Substitutions in a minibinder against prolactin-inducible protein homolog

The target was the prolactin-inducible protein homolog of Muroidea: MQGLSFTSTAATFFLVLCLQLGINEGQDNETIPQPLLFQLNVPSTPDENQEVDMSLTLQTQYKECLVVKAYLISNTPVDGGFNYIQTRCICNDHPTTLYWTFVVTQTLTFRIMVDIVKDKGICPNNVAVVPISGNRYFTDRTVYVN

The starting binder was: MITEIYKGYRFEFWRLGDGAEVFVWPANEPSSPNGPYADFEVEDYDLTPEEREAAMEEFIEEYEEALEEAA

A model of the two together, with the target as the first chain:
Amino acid sequence: MQGLSFTSTAATFFLVLCLQLGINEGQDNETIPQPLLFQLNVPSTPDENQEVDMSLTLQTQYKECLVVKAYLISNTPVDGGFNYIQTRCICNDHPTTLYWTFVVTQTLTFRIMVDIVKDKGICPNNVAVVPISGNRYFTDRTVYVN
Amino acid sequence: MITEIYKGYRFEFWRLGDGAEVFVWPANEPSSPNGPYADFEVEDYDLTPEEREAAMEEFIEEYEEALEEAA
């Protein structure tokens, strides 16, 4: 009998354990293509209180479409458009660009999250696929305010 | 973002609204978007050091138990 009890009384949290299937003890094989290529454009040194326009261009290397969910996380609170969560259909026939507009009041470090998800109704006729592994991508940026 | 090294793991706490998304790597490996990691969420970003320690301990207990059951 396993008598596990949590004793944390100071914080409420939800544990989402993400076990990655396909992580093998064997050798990594670089012949497996990455499902997404992405390019981020964001000013690196805006003025304080300047409205920043950021774009993320996504291109799938798969012939099939992917549904992506993109959002931002940070070191400090950011109001407004920074909190916009976007779910889009990404197909091989053209790159797709996502946009955020937000105001920076101090130097900001953020992480851009791009998840390949199973959501229905996003791609026409639900033609999207979900790769077996490699469904979560991120990159970090720092925007320096004078 | 807050970084903690605890019991052989590195935890990165990133603000997500009022809470945080937490990324976990082995302490001696770099943070890589394509490398293995685990993640979890906490309801408040503004935890005390003691509260962060409790969250990290609970994660480790559950994560390592899950790995043993998967073996």
């Amino acid at each position: 009998m396993q008598g596990l009890s949590f004793t944390s009384t100071a914080a409420t949290f939800f544990l989402v354990l993400c076990l990655q299937l396909g992580i093998n003890e064997g050798q990594d094989n670089e012949t497996i293509p990455q499902p997404l290529l992405f390019q981020l454009n964001v000013p690196s040194t805006p003025d304080e209180n300047q409205e920043v326009d950021m774009s993320l261009t996504l291109q799938t290397q798969y012939k099939e479409c992917l549904v992506v969910k993109a959002y931002l996380i940070s070191n400090t609170p950011v109001d407004g458009g920074f909190n916009y969560i976007q779910t889009r259909c990404i197909c091989n026939d053209h790159p797709t660009t996502l946009y955020w507009t937000f105001v920076v009041t101090q130097t900001l470090t953020f992480r851009i999250m791009v998840d390949i998800v199973k959501d229905k109704g996003i791609c026409p006729n639900n033609v999207a696929v979900v790769p077996i592994s490699g469904n979560r991508y991120f990159t970090d940026r720092t925007v320096y305010v004078n | 973002m807050i970084t903690e090294i605890y019991k052989g793991y590195r935890f990165e706490f990133w603000r997500l609204g009022d809470g945080a998304e937490v990324f976990v790597w082995p302490a001696n490996e770099p943070s890589s978007p394509n490398g293995p990691y685990a993640d979890f969420e906490v309801e408040d970003y503004d935890l005390t050091p003691e509260e962060r320690e409790a969250a990290m301990e609970e994660f480790i207990e559950e994560y390592e138990e899950a790995l043993e059951e998967a073996a």

All structures and effects on binding described here came from computation, not from experiment.

The first design combined Trp25→Tyr, Pro36→Gln and Ala55→Leu in the binder and was predicted to bind more tightly than the start. Trp25, on the third strand, had rested on target Phe138, whereas the smaller tyrosine only grazed Phe138 and Arg111. Loop residue 36 exchanged a faint contact with target Gln20 for one with Arg136, and helix residue 55 lost its light touch on target Phe13. The binder shifted, bringing its Pro33 against target Tyr137 and taking its Phe23 off target Arg111. No single substitution could be credited, and all three were carried forward.

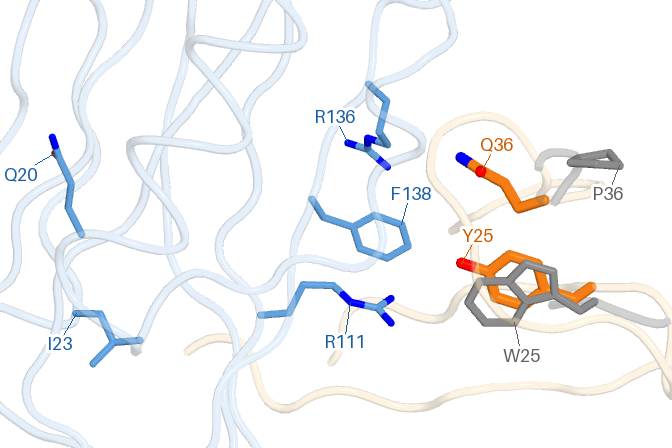
Pro36→Gln and Trp25→Tyr near target Gln20, Arg111, Arg136 and Phe138, with old side chains gray, new ones orange and target residues blue. Here and below, any dashes link polar atoms that lie close in one sampled model; the text follows the consensus of the predictions, so the two can differ.

Phe23→Tyr made binding far less likely, by the model, than for the best design so far. From the third strand, Phe23 had lain against target Ile73 and Met113; with tyrosine, the binder could not be placed reliably. This nonpolar patch probably offered the added hydroxyl nothing to compensate for its burial.

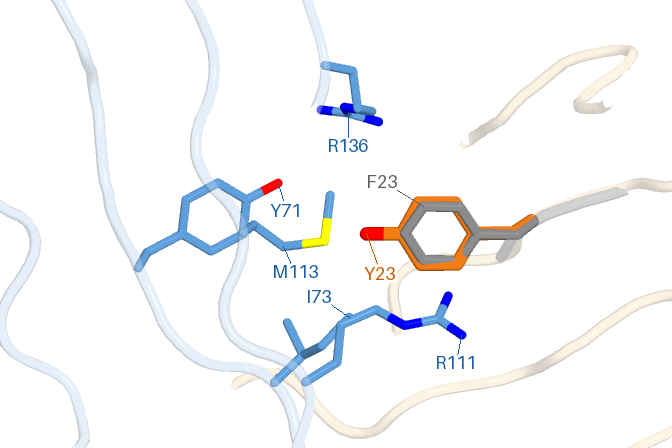
Phe23→Tyr, overlaid on the earlier pose, with target Tyr71, Ile73 and Met113.

A design with Glu12→Thr, Arg15→Lys and Phe23→Glu was far less likely to bind, by the model, and yielded no dependable complex. On the second strand, Glu12 had formed a salt bridge with target Arg111, and Arg15 had paired its backbone with target Ser74. Losing the bridge or putting a carboxylate on the Ile73 and Met113 patch could each have been costly.

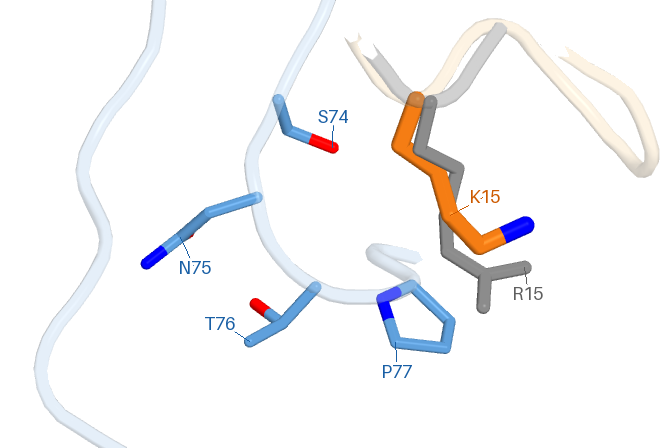
Arg15→Lys, overlaid on the earlier pose, with target Ser74, Thr76 and Pro77.

With Glu21→Asp and Tyr45→Phe, binding was predicted to be weaker. Glu21, on the third strand, had made a hydrogen bond to target Tyr71 and a salt bridge to Arg136. In a shifted complex, the shorter aspartate kept the hydrogen bond and lay against target Ile73, without the bridge. Loop residue 45 lost a marginal contact with target Asn75. Which change mattered was unclear.

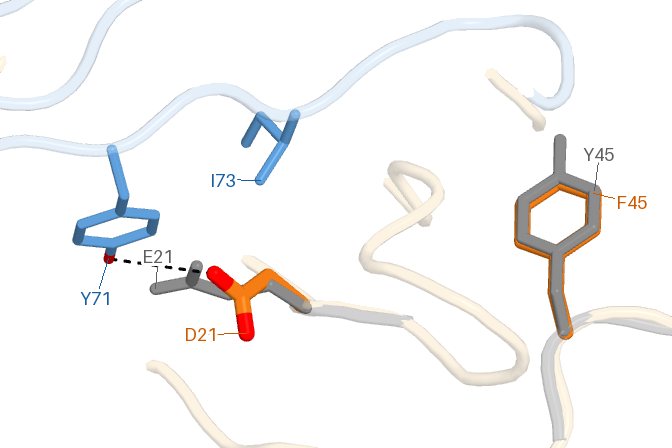
Glu21→Asp and Tyr45→Phe with target Tyr71 and Ile73, the old binder overlaid on the new pose.

Leu16→Asn, Glu21→Lys and Ser31→Asp together left the design much less likely to bind, by the model. No trustworthy structure emerged. Asparagine plausibly made a poor replacement for the second-strand leucine that had covered target Tyr71 and Ile73, and lysine may have been repelled by target Arg136. The binder's loop residue Ser31 had only skimmed the target.

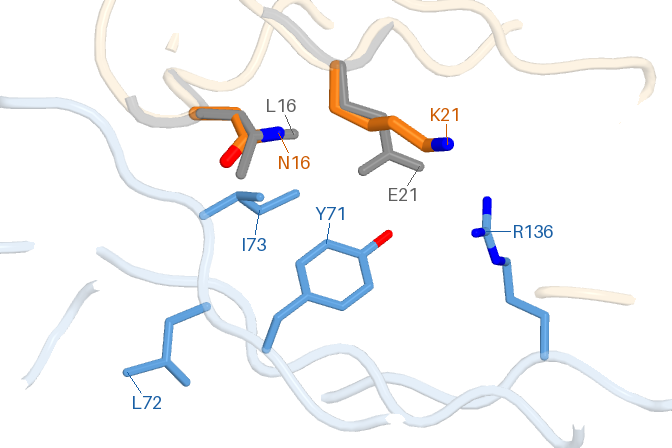
Glu21→Lys and Leu16→Asn, overlaid on the earlier pose, with target Tyr71, Ile73 and Arg136.

The design carrying Glu21→Ala and Ala38→Gly was predicted to bind more tightly. Ala21 gave up both polar bonds of the glutamate and merely brushed target Ile73, while residue 38, on the fourth strand, had no lasting target contact in either form. The binder resettled, however: its Asp39 formed a backbone hydrogen bond with target Phe14, and its helix residues Glu58 and Phe59 met target Phe13 and Leu15, respectively. Smaller side chains may have allowed a fit worth more than the lost bonds. Both substitutions were kept.

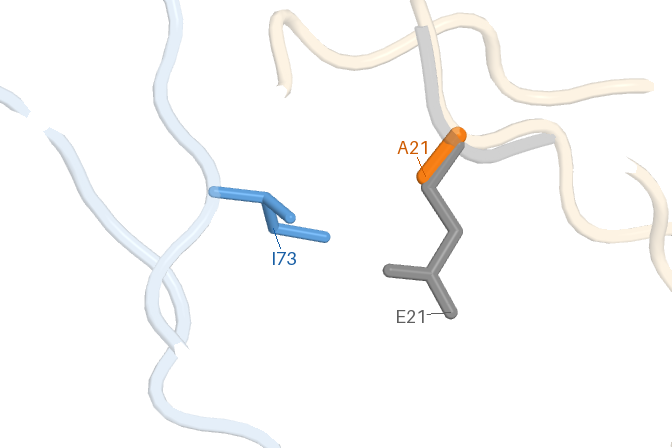
Glu21→Ala with target Ile73, the old binder overlaid on the new pose.

Val24→Ala tightened predicted binding further and joined the best design so far. Neither side chain at this third-strand position steadily touched the target, yet binder Trp14 gained contact with target Thr109, and binder Leu67 with target Gln20. The effect was presumably indirect, perhaps through packing within the binder.

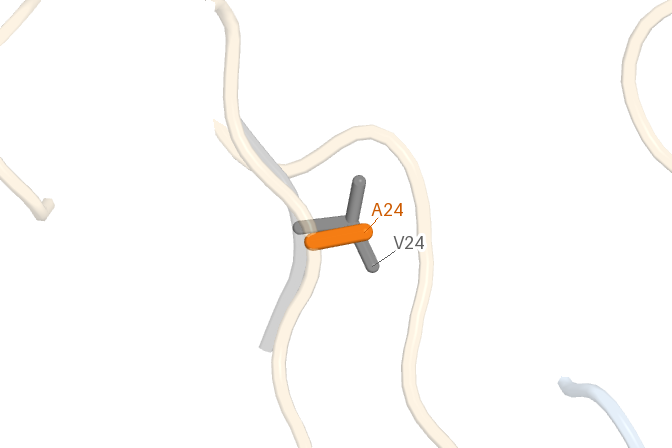
Val24→Ala, with no target residue near enough to be drawn.

Phe23→Arg sharply lowered the modelled likelihood of binding, and no reliable arrangement was found. Like tyrosine and glutamate before it, arginine brought a polar group to the position facing target Ile73 and Met113, suggesting that this site needed a wholly nonpolar partner.

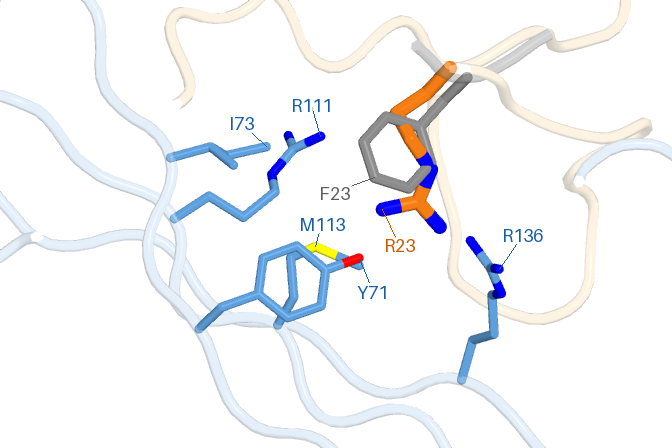
Phe23→Arg with target Ile73, Arg111, Met113 and Arg136.

Arg15→His left predicted binding essentially unchanged. Histidine preserved the backbone hydrogen bond to target Ser74 and the contacts with Thr76 and Pro77, and also leaned on Ser74, while binder Leu67 lost target Gln20. A main-chain bond requires no particular side chain, which may explain the tolerance. Arginine was retained.

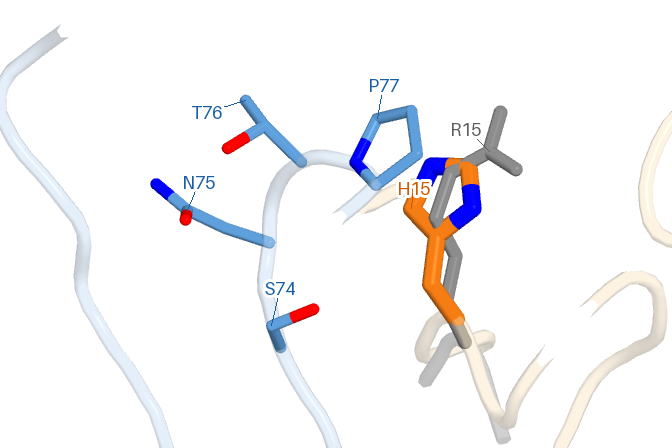
Arg15→His with target Ser74, Asn75, Thr76 and Pro77.

Combining Glu12→Val, Phe59→Met and Ala71→Ser gave much weaker predicted binding. Valine lost the salt bridge to target Arg111, and methionine failed to hold target Phe13 and Leu15 as the ring had. The binder's terminal residue 71 had no stable contact before or after. The binder moved, breaking the backbone bond between its Tyr37 and target Val16. Either of the first two substitutions could have been responsible.

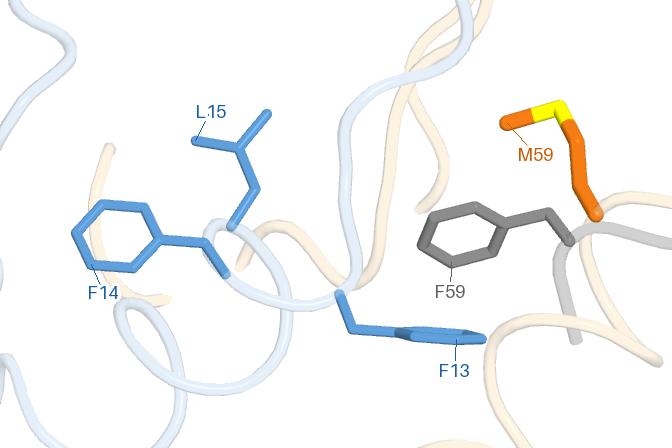
Phe59→Met with target Phe13, Phe14 and Leu15.

The Glu51→Asn design was predicted to bind far more weakly. Neither residue at this helix position made a persistent target contact, so direct interactions did not explain the result. The binder shifted and lost backbone hydrogen bonds to target Phe14, Val16 and Asn75. Asparagine favors helices less than glutamate does and may have disturbed the binder's shape.

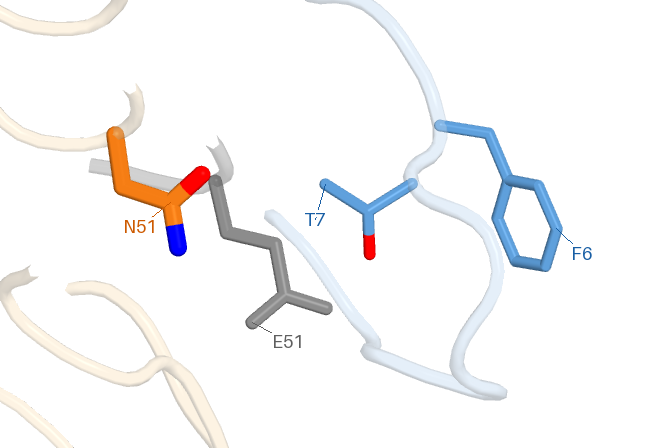
Glu51→Asn with target Phe6 and Thr7.

Leu16→Met with Ser31→Trp greatly weakened predicted binding. Methionine still lay on target Tyr71 and Ile73, but tryptophan lost the serine's glancing contacts with target Arg111 and Phe138. Nearby, binder Pro33 left target Arg136 and Tyr137, and binder Gln36 lost a hydrogen bond to that arginine. The bulky indole may have displaced the loop, although methionine could not be ruled out.

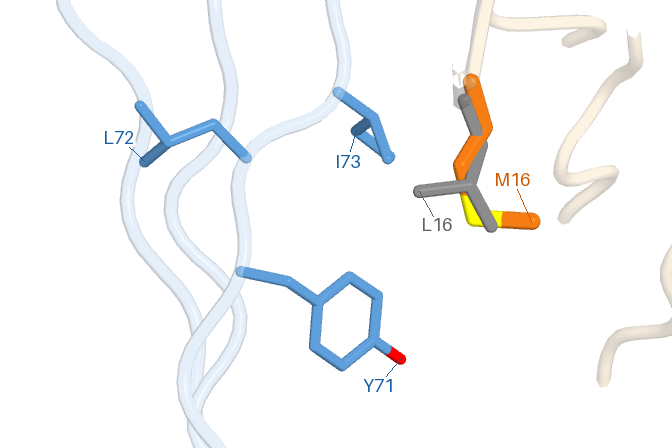
Leu16→Met with target Tyr71, Leu72 and Ile73.

With Arg15→Glu, the binder was predicted to bind more weakly. Glutamate kept the backbone bond to target Ser74 and touched Ser74, Thr76 and Pro77 just as histidine had, so the contacts did not account for the decline. Negative charge may have been unfavorable here, on an already acidic binder.

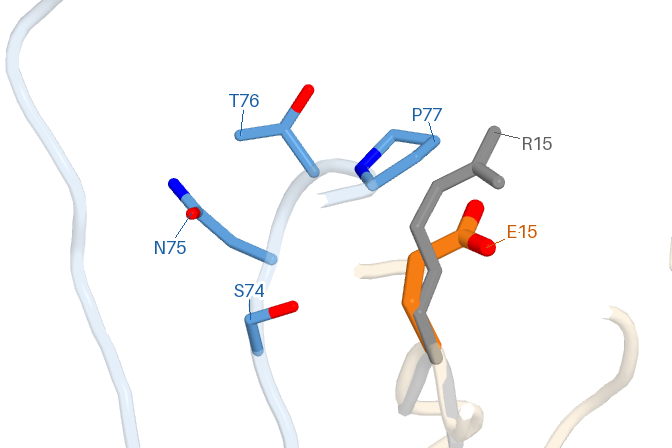
Arg15→Glu with target Ser74, Asn75, Thr76 and Pro77.

A design pairing Glu12→Arg with Leu55→Ile was far less likely to bind, by the model, and had no well-defined position on the target. Arginine replaced the acidic partner of target Arg111 with a like charge, a probable source of repulsion. Leu55 had only lightly touched target Ala11 and Phe13, but the β-branched isoleucine may also have suited the helix less well.

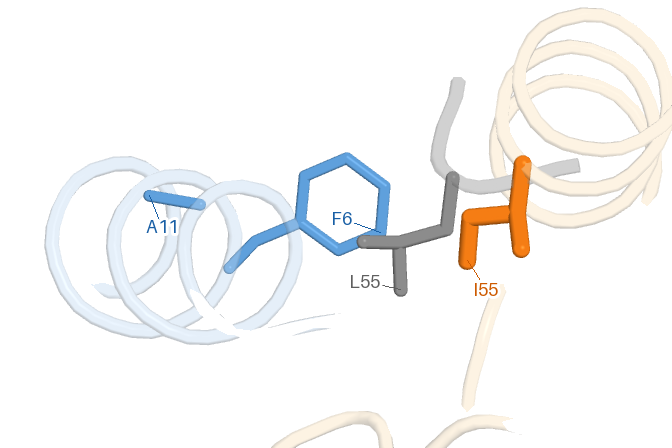
Leu55→Ile with target Phe6 and Ala11.

Phe59→Tyr weakened predicted binding. Phenylalanine had nestled against target Phe13 and Leu15, whereas tyrosine held no steady contact. As the complex rearranged, the backbone bonds to target Phe14 and Val16 disappeared and binder Tyr63 left target Leu15. As at binder position 23, a hydroxyl seemed ill suited to a hydrophobic surface.

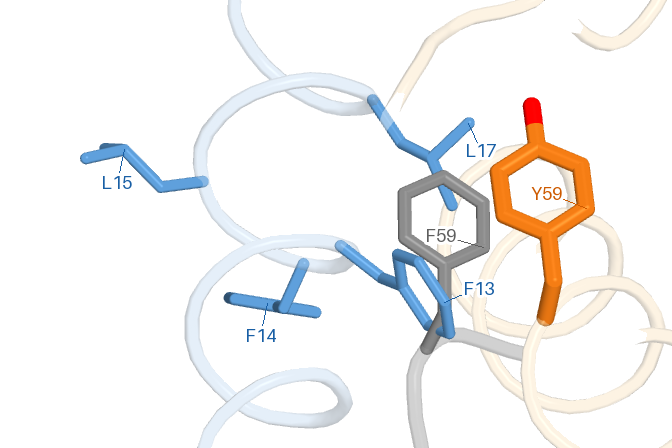
Phe59→Tyr with target Phe13, Leu15 and Leu17.

Asp39→Tyr, Phe40→Leu and Leu47→Ala produced a design predicted to bind much more weakly. On the fourth strand, Asp39 had supplied both a backbone bond to target Phe14 and a salt bridge to Arg136. Tyrosine made neither, instead resting on Arg136 and hydrogen bonding to target Tyr71. Leu40 lost the ring's contacts with target Ala11 and Phe13, and loop residue 47 remained without a steady target partner. The binder shifted and lost its bond to target Val16, suggesting that the substitutions had together undone the strand pairing.

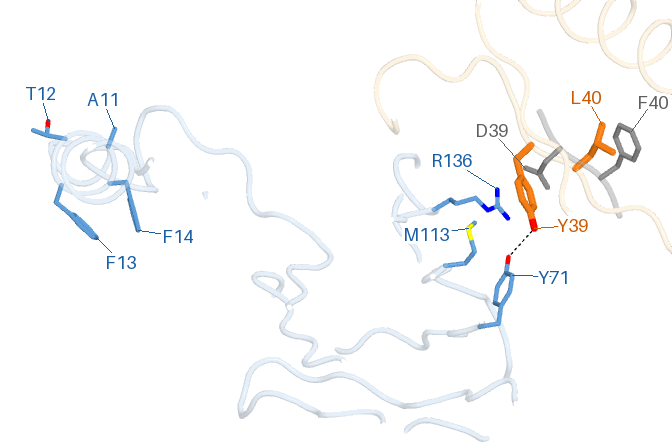
Asp39→Tyr and Phe40→Leu with target Ala11, Phe13, Phe14, Tyr71 and Arg136.

After Tyr45→Arg and Ala70→Gly, predicted binding was far weaker. Residue 45 lost its slight contact with target Asn75, and residue 70, at the helix end, no longer touched target Leu21. The repositioned binder gained some packing through its Ala21 and Phe23 but lost hydrogen bonds to target Phe14, Val16 and Arg136. Glycine may have frayed the helix, though its effect could not be separated from that of arginine.

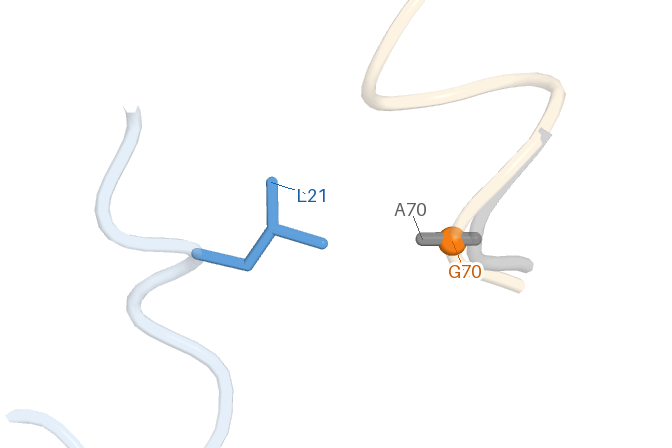
Ala70→Gly with target Leu21, the old binder overlaid on the new pose.

The best design overall carried Glu21→Ala, Val24→Ala, Trp25→Tyr, Pro36→Gln, Ala38→Gly and Ala55→Leu. It was predicted to bind far more tightly than the start, with a confidently modelled interface.

Its sequence was: MITEIYKGYRFEFWRLGDGAAVFAYPANEPSSPNGQYGDFEVEDYDLTPEEREALMEEFIEEYEEALEEAA

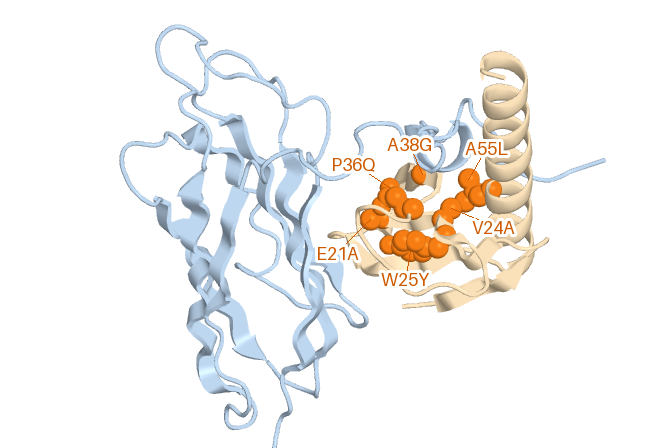
The whole final complex, with the target pale blue, the binder pale orange and the side chains that differ from the start as orange spheres.

The predictions favored a binder that held two parts of the target. On the target's strands, they favored nonpolar side chains around Ile73, supplied by binder Trp14, Leu16 and Phe23, and acidic residues at binder positions 12 and 39 opposite target Arg111 and Arg136. Binder Tyr25 and Gln36 added hydrogen bonds to those arginines, and binder Pro33 covered target residues 136 to 138. Binder position 15 bonded through its backbone and accepted arginine or histidine.

Along the target's N-terminal segment, the predictions favored backbone pairing of binder Tyr37 and Asp39 with target Val16 and Phe14. Binder Phe40, Phe59, Tyr63, Ala66, Leu67 and Ala70 provided a largely hydrophobic surface for target Phe13, Leu15, Leu17 and Leu21. Small residues were favored at binder position 24 and, as a pair, at 21 and 38. The predictions disfavored polar groups at binder positions 23 and 59, glutamate at 15 and asparagine at 51, as well as combinations that removed the acid at 12 or disrupted the backbone pairing.